Designing a minibinder for a YceI-like protein

The target is a lipid/polyisoprenoid-binding YceI-like domain-containing protein from Bacteroidota.

Target sequence: MSKRKWLIDADHSDVQFKIKHMVISNITGAFNNFQGGATTDRSHIEDAEVHLSVDVNSIDTNQEQRDAHLRSADFFDTAQFPHIDFKSLYFRKIKGDKYSLTGNLTMKGITKPVELLAEYGGTVVDPNGKTKIGFEVTGSISRWEFGLNYNAVMEAGGFMLGEEVALFANIQLVEQ

Starting binder sequence: GRPMTIPELIAEIKRLEAIMDEFRAFRRDYILSFGGYDPELKAEFKRRHAHYREVRKRLNELYDELLAALIAAAQ

All structures and outcomes here are computed predictions, untested by experiment.

Is the binder mutation R24M an upgrade over the starting design, our first baseline? No, it is predicted to be a sideways move. In the binder's first helix, arginine rests against target F168, whereas methionine lies against target Q16. Elsewhere, hydrogen bonds to target Q16 and N26 disappear. The baseline stays.

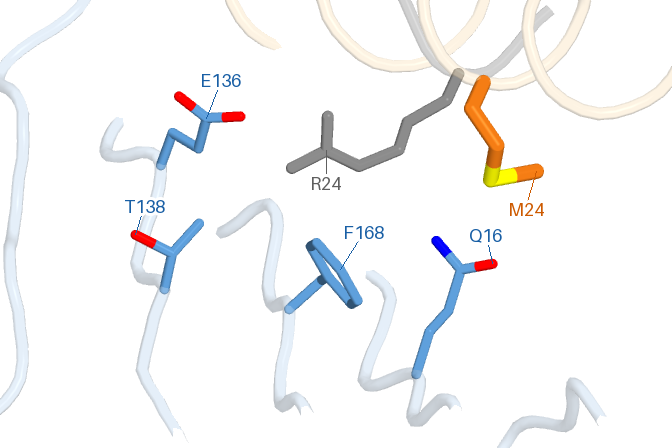
R24M near target Q16, E136 and F168, with the old side chain gray, the new one orange and target residues blue. In every panel, a dashed line is a polar contact in that particular model; a bond that most other predictions lack is treated as absent in the text.

Would Y63Q, in the second helix, help or hurt the interaction? It is predicted to help greatly. Tyrosine lies against target S25 and N26 and hydrogen-bonds to N26. Glutamine instead touches target M22 and hydrogen-bonds to S25 and the N26 backbone, while binder K14 gains a bond to the backbone of target I24. A slimmer polar side chain may fit this strand better. This variant becomes the baseline.

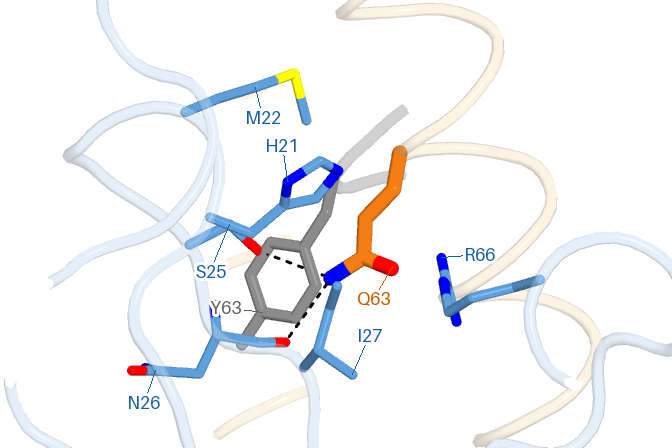
Y63Q among target H21, M22, S25 and N26.

What do R24M and I71K together mean for binding? Enhanced binding is predicted. Binder R24 now sits near the similarly charged target K18, and methionine replaces that encounter with packing against target Q16 and F168. In the second helix, I71 only grazes target E155, and lysine finds no lasting partner. Relief of charge repulsion is plausible, but R24M alone was neutral earlier, so neither mutation can claim the credit. Both are carried forward.

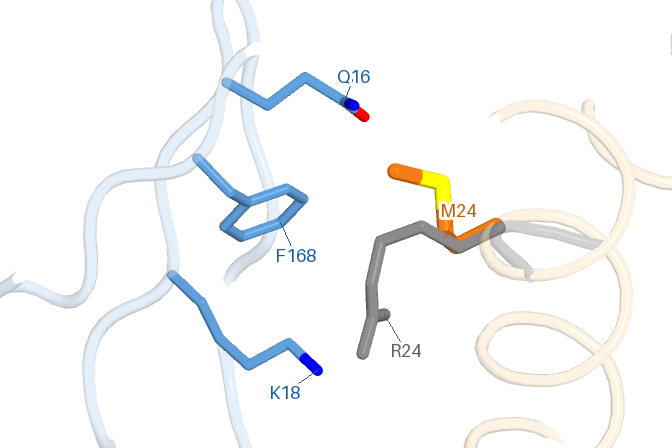
R24M beside target Q16, K18 and F168.

Does a variant with I31V and F34G gain or lose affinity? It is predicted to lose a great deal. Binder I31, in the first helix, rests on target N170 and Q172. Binder F34, in the following loop, nestles among target G122, T123, V124, K132, I133 and Q172. With both trimmed, the binder cannot be placed reliably, perhaps because too much nonpolar surface is gone. Neither is kept.

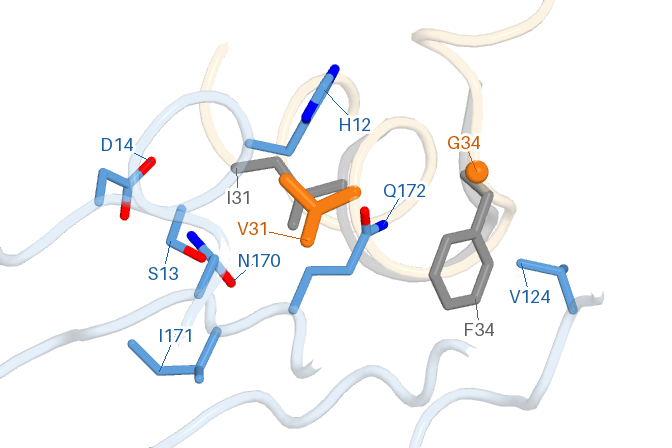
I31V and F34G with target H12, V124, N170 and Q172.

Is it fair to say that K14L outperforms the baseline? No, predicted binding is on par. This first-helix lysine hydrogen-bonds to the backbone of target I24, which leucine merely brushes. Binder E17 gains a hydrogen bond to target N26, possibly compensating. Lysine stays.

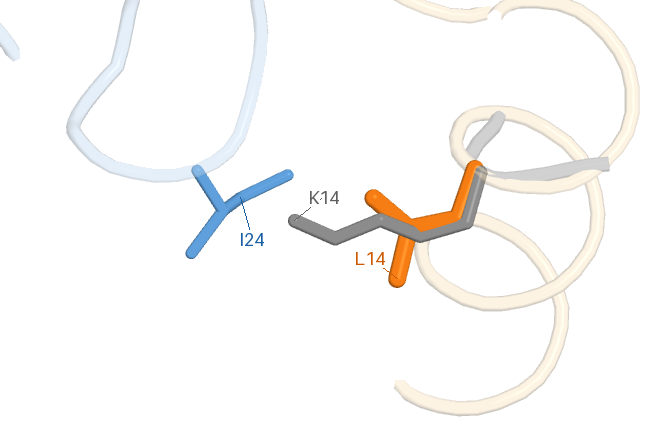
K14L next to target I24.

Is I31F with D64V an upgrade? No, it is a large predicted downgrade. Phenylalanine keeps the contact with target N170 and the backbone hydrogen bond to Q172, but trades packing on Q172 for H12 and S13. Nearby, binder R28 and L32 lose contact with target N170 and G134, respectively. In the second helix, D64 only skims target Q63, and valine has no steady partner. The ring may crowd its neighbours, though the mutations are not separated here. Both are dropped.

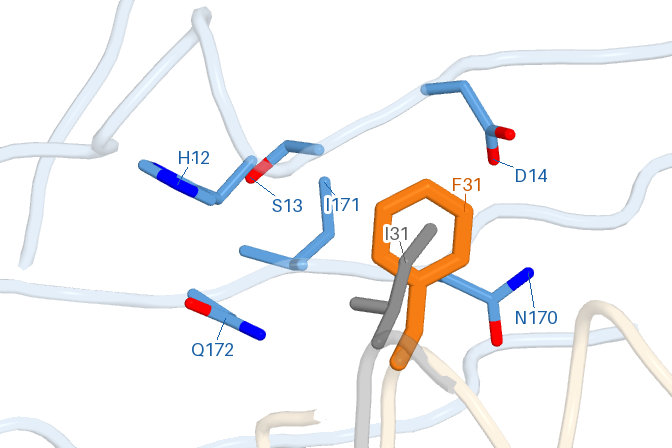
I31F among target H12, S13, N170 and Q172.

Would F34Y help or hurt? On this baseline, it is predicted to hurt badly. Tyrosine retains the loop phenylalanine's packing except against target T123, and adds hydrogen bonds to the backbone of target G122, K132 and G134. These contacts do not explain the loss. Phenylalanine stays.

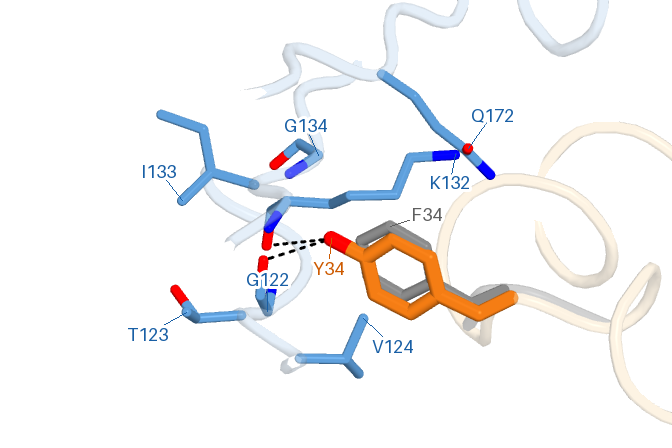
F34Y with target G122, T123, K132 and G134.

What is the consequence of F34E? Sharply reduced binding is predicted. The ring that lay between target V124, I133 and Q172 gives way to a charged side chain, and no dependable bound arrangement emerges. Glutamate is costly to strip of water and probably cannot replace the ring's broad packing surface. The baseline holds.

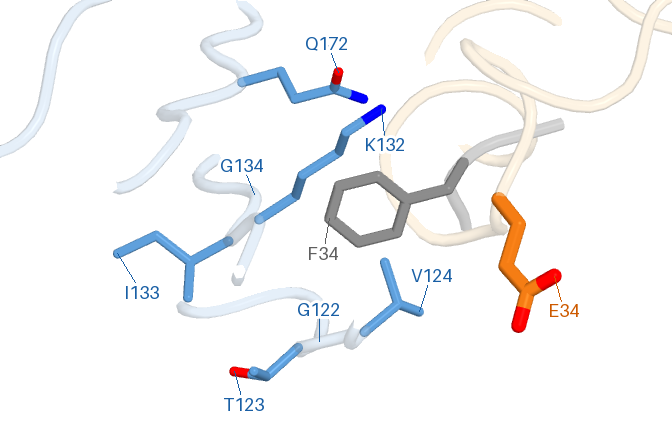
F34E with target V124, K132, I133 and Q172.

Does I31E gain or lose affinity? It loses heavily in the prediction. Like isoleucine, glutamate touches target N170 and keeps the backbone bond to Q172. It even adds a hydrogen bond to Q172, but brings negative charge close to target D14, and the first helix loses contacts with target I24 and F168. Repulsion may outweigh the added bond. Isoleucine remains.

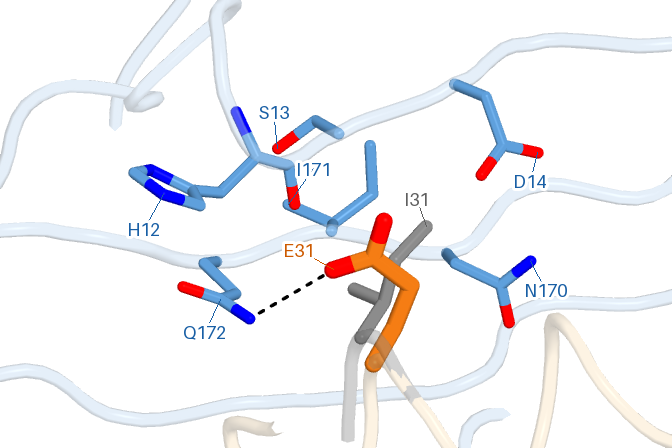
I31E near target H12, D14, N170 and Q172.

Can we say that R56N with D64Y, both in the second helix, outperforms the baseline? No, the modelled binding is comparable. Asparagine preserves arginine's contact with target N62 but not its hydrogen bonds to the backbone of T28, D60 and T61. Binder position 64 remains peripheral, grazing target G157 instead of Q63. A new salt bridge from binder R53 to target D60 may offset the losses. Neither mutation is adopted.

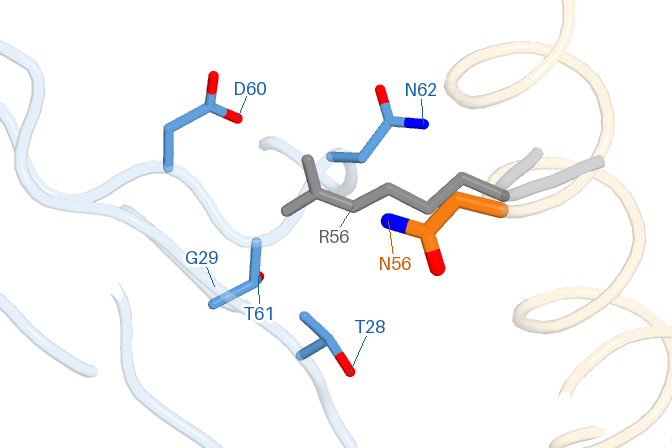
R56N beside target T28, D60, T61 and N62.

Is I31M with R53Y an upgrade? No, the prediction is a steep downgrade. Methionine keeps target N170 and the backbone bond to Q172, but leans on S13 in place of Q172. In the second helix, tyrosine settles against target N62, which arginine scarcely reached. Binder M24 and R28 lose their packing on target F168 and N170, respectively. Isoleucine's branched shape may matter, though R53Y could share the blame. The baseline is unchanged.

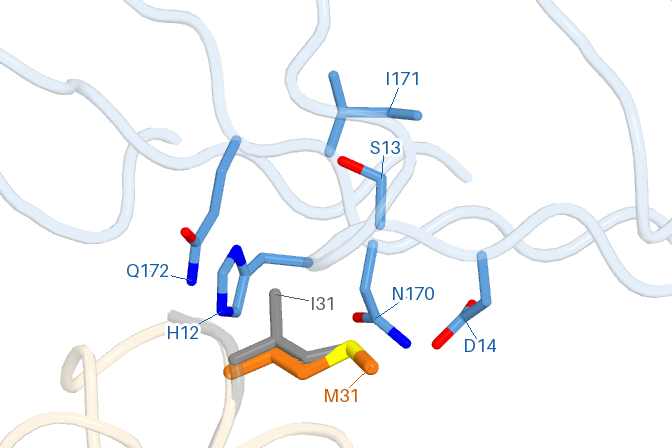
I31M among target S13, N170 and Q172.

Would E17Y with R27V, both in the first helix, help or hurt? They are expected to hurt severely. Binder E17 hydrogen-bonds to target S25 and the N26 backbone, while binder R27 forms a salt bridge with target D14. The variant has no trustworthy placement, so its contacts are unknown. Replacing both polar anchors may be too much, but we cannot tell which matters more. Both mutations are discarded.

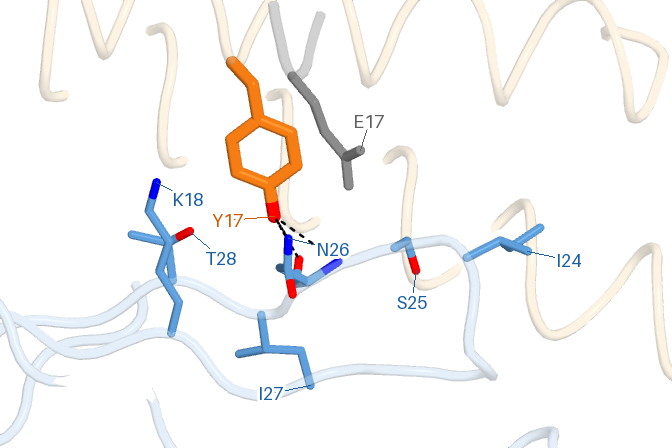
E17Y near target K18, S25 and N26.

How does R27Q affect binding? Enhanced binding is predicted. Glutamine gives up arginine's salt bridge with target D14, yet still lies against it and hydrogen-bonds to both D14 and Q16. Binder M20, M24 and I31 gain contacts with target T28, K18 and H12, respectively. The shorter amide may let the helix sit more snugly on the strands. This is the new baseline.

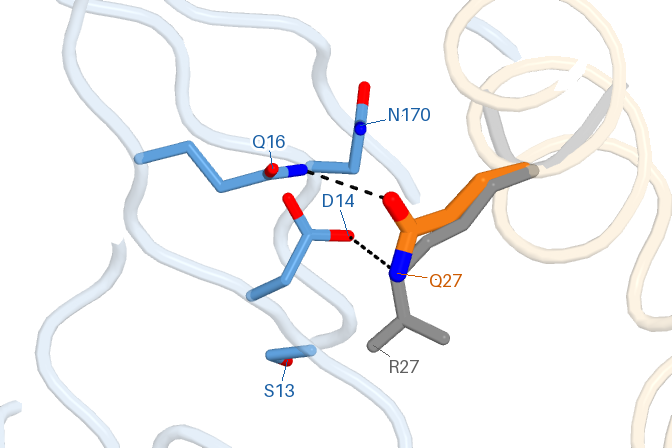
R27Q beside target D14 and Q16.

Does F34G on its own gain or lose affinity? The predicted loss is large. Glycine has no side chain to fill phenylalanine's place around target V124, I133 and Q172, and no convincing complex results. Removing the ring is therefore damaging even with binder I31 intact, which suggests that it anchors the loop. The baseline stands.

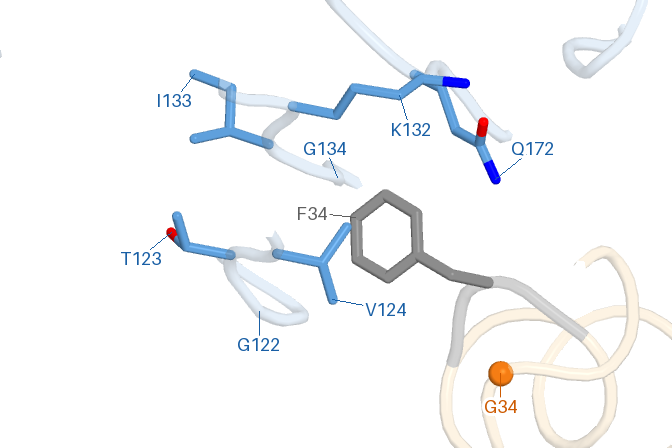
F34G laid onto the earlier design's pose, with target V124, I133 and Q172.

Is it true that L66F outperforms the baseline? No, they are computed to bind about equally. Leucine and phenylalanine both reach from the second helix to target M22 and I24, and binder I13 gains a contact with target I24. This nonpolar patch seems to accept either side chain without rewarding extra bulk. Leucine stays.

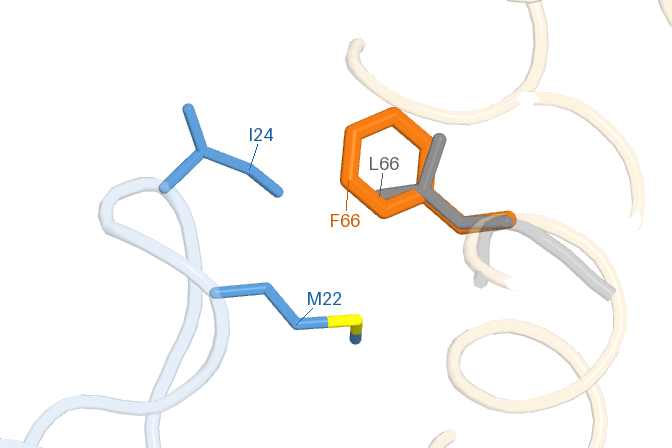
L66F against target M22 and I24.

Is R56Q an upgrade? Yes, it is a predicted upgrade. Glutamine keeps the contact with target N62 and exchanges arginine's salt bridge to D60 for a hydrogen bond to the T28 backbone. Binder M24 gains packing on target T28, and binder R53 on target N62, although binder Y52 loses its bond to target Q16. Glutamine may offer reach that asparagine lacked, without arginine's bulk. The mutation joins the baseline.

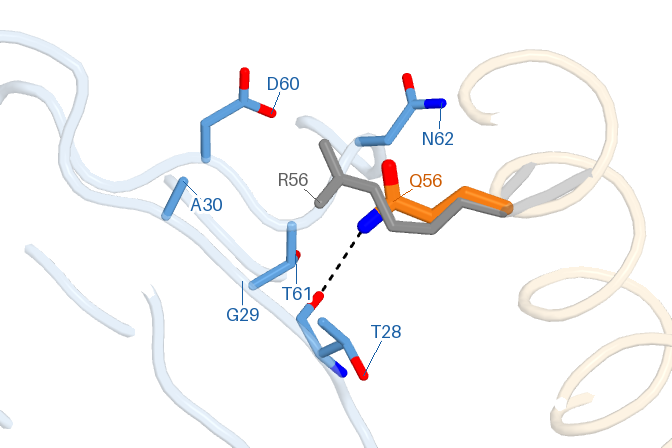
R56Q among target T28, D60 and N62.

Would F34Y help or hurt on this baseline? Neither, really, according to the prediction. Tyrosine again hydrogen-bonds to the backbone of target G122, K132 and G134, while giving up phenylalanine's packing on T123 and I133. Similar contacts accompanied a large loss earlier, so the outcome appears to depend on the rest of the binder in a way the contacts do not reveal. Phenylalanine is retained.

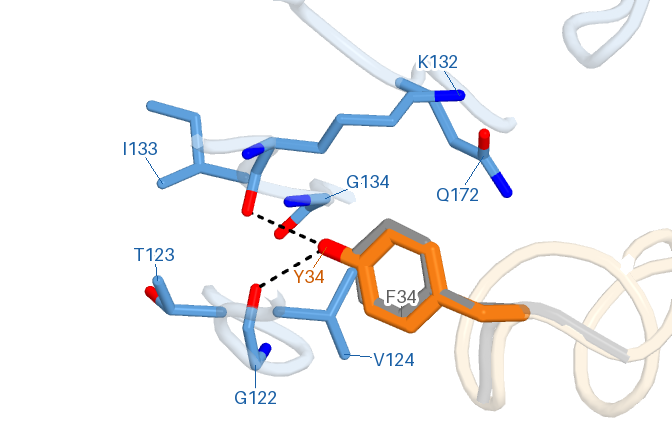
F34Y with target G122, K132, I133 and G134.

What does M24Q do to binding? Predicted binding is essentially unaltered. Methionine lies against target K18, T28 and F168, whereas glutamine keeps F168 and hydrogen-bonds to Q16. Binder M20 loses target T28, while binder L67 and L70 pick up target M154 and F159. The gains and losses may cancel, and methionine stays.

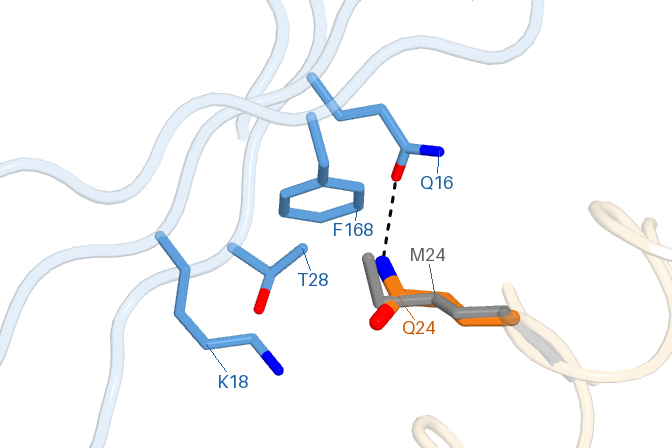
M24Q near target Q16, K18, T28 and F168.

The best design overall carries R24M, R27Q, R56Q, Y63Q and I71K, and is predicted to bind far better than the start.

Final binder sequence: GRPMTIPELIAEIKRLEAIMDEFMAFQRDYILSFGGYDPELKAEFKRRHAHYREVQKRLNELQDELLAALKAAAQ

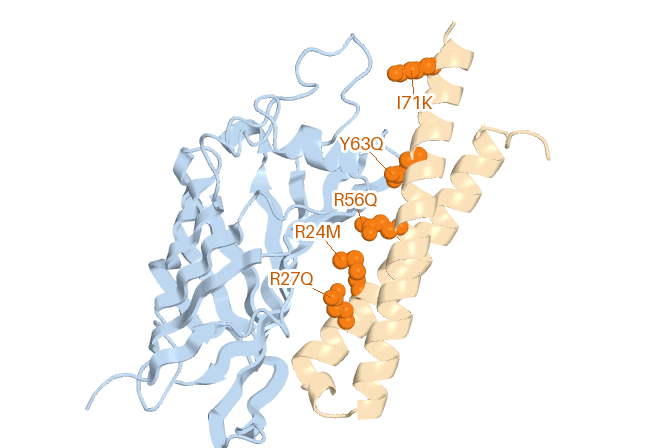
The whole final complex, with the target pale blue, the binder pale orange and side chains that differ from the start as orange spheres.

So what does this target want from a binder? The predictions favor isoleucine at binder position 31, against target N170 and Q172, and an aromatic ring at 34, among target V124, I133 and their neighbours. Phenylalanine is the safer ring, since tyrosine ranges from neutral to very harmful. They argue against glycine at 34 and glutamate at either position. Other replacements at 31 also fare poorly, as does E17Y with R27V, though that evidence comes only from paired mutations.

Along the polar surface, the predictions favor glutamine at binder positions 27, 56 and 63, hydrogen-bonding respectively to target D14 and Q16, the T28 backbone, and S25 and the N26 backbone. Binder position 24 accepts methionine or glutamine near target K18 and F168, and position 66 accepts leucine or phenylalanine against target M22 and I24. Overall, predicted binding is best when the nonpolar anchors are preserved and neutral amides meet the target's polar side chains and exposed backbone.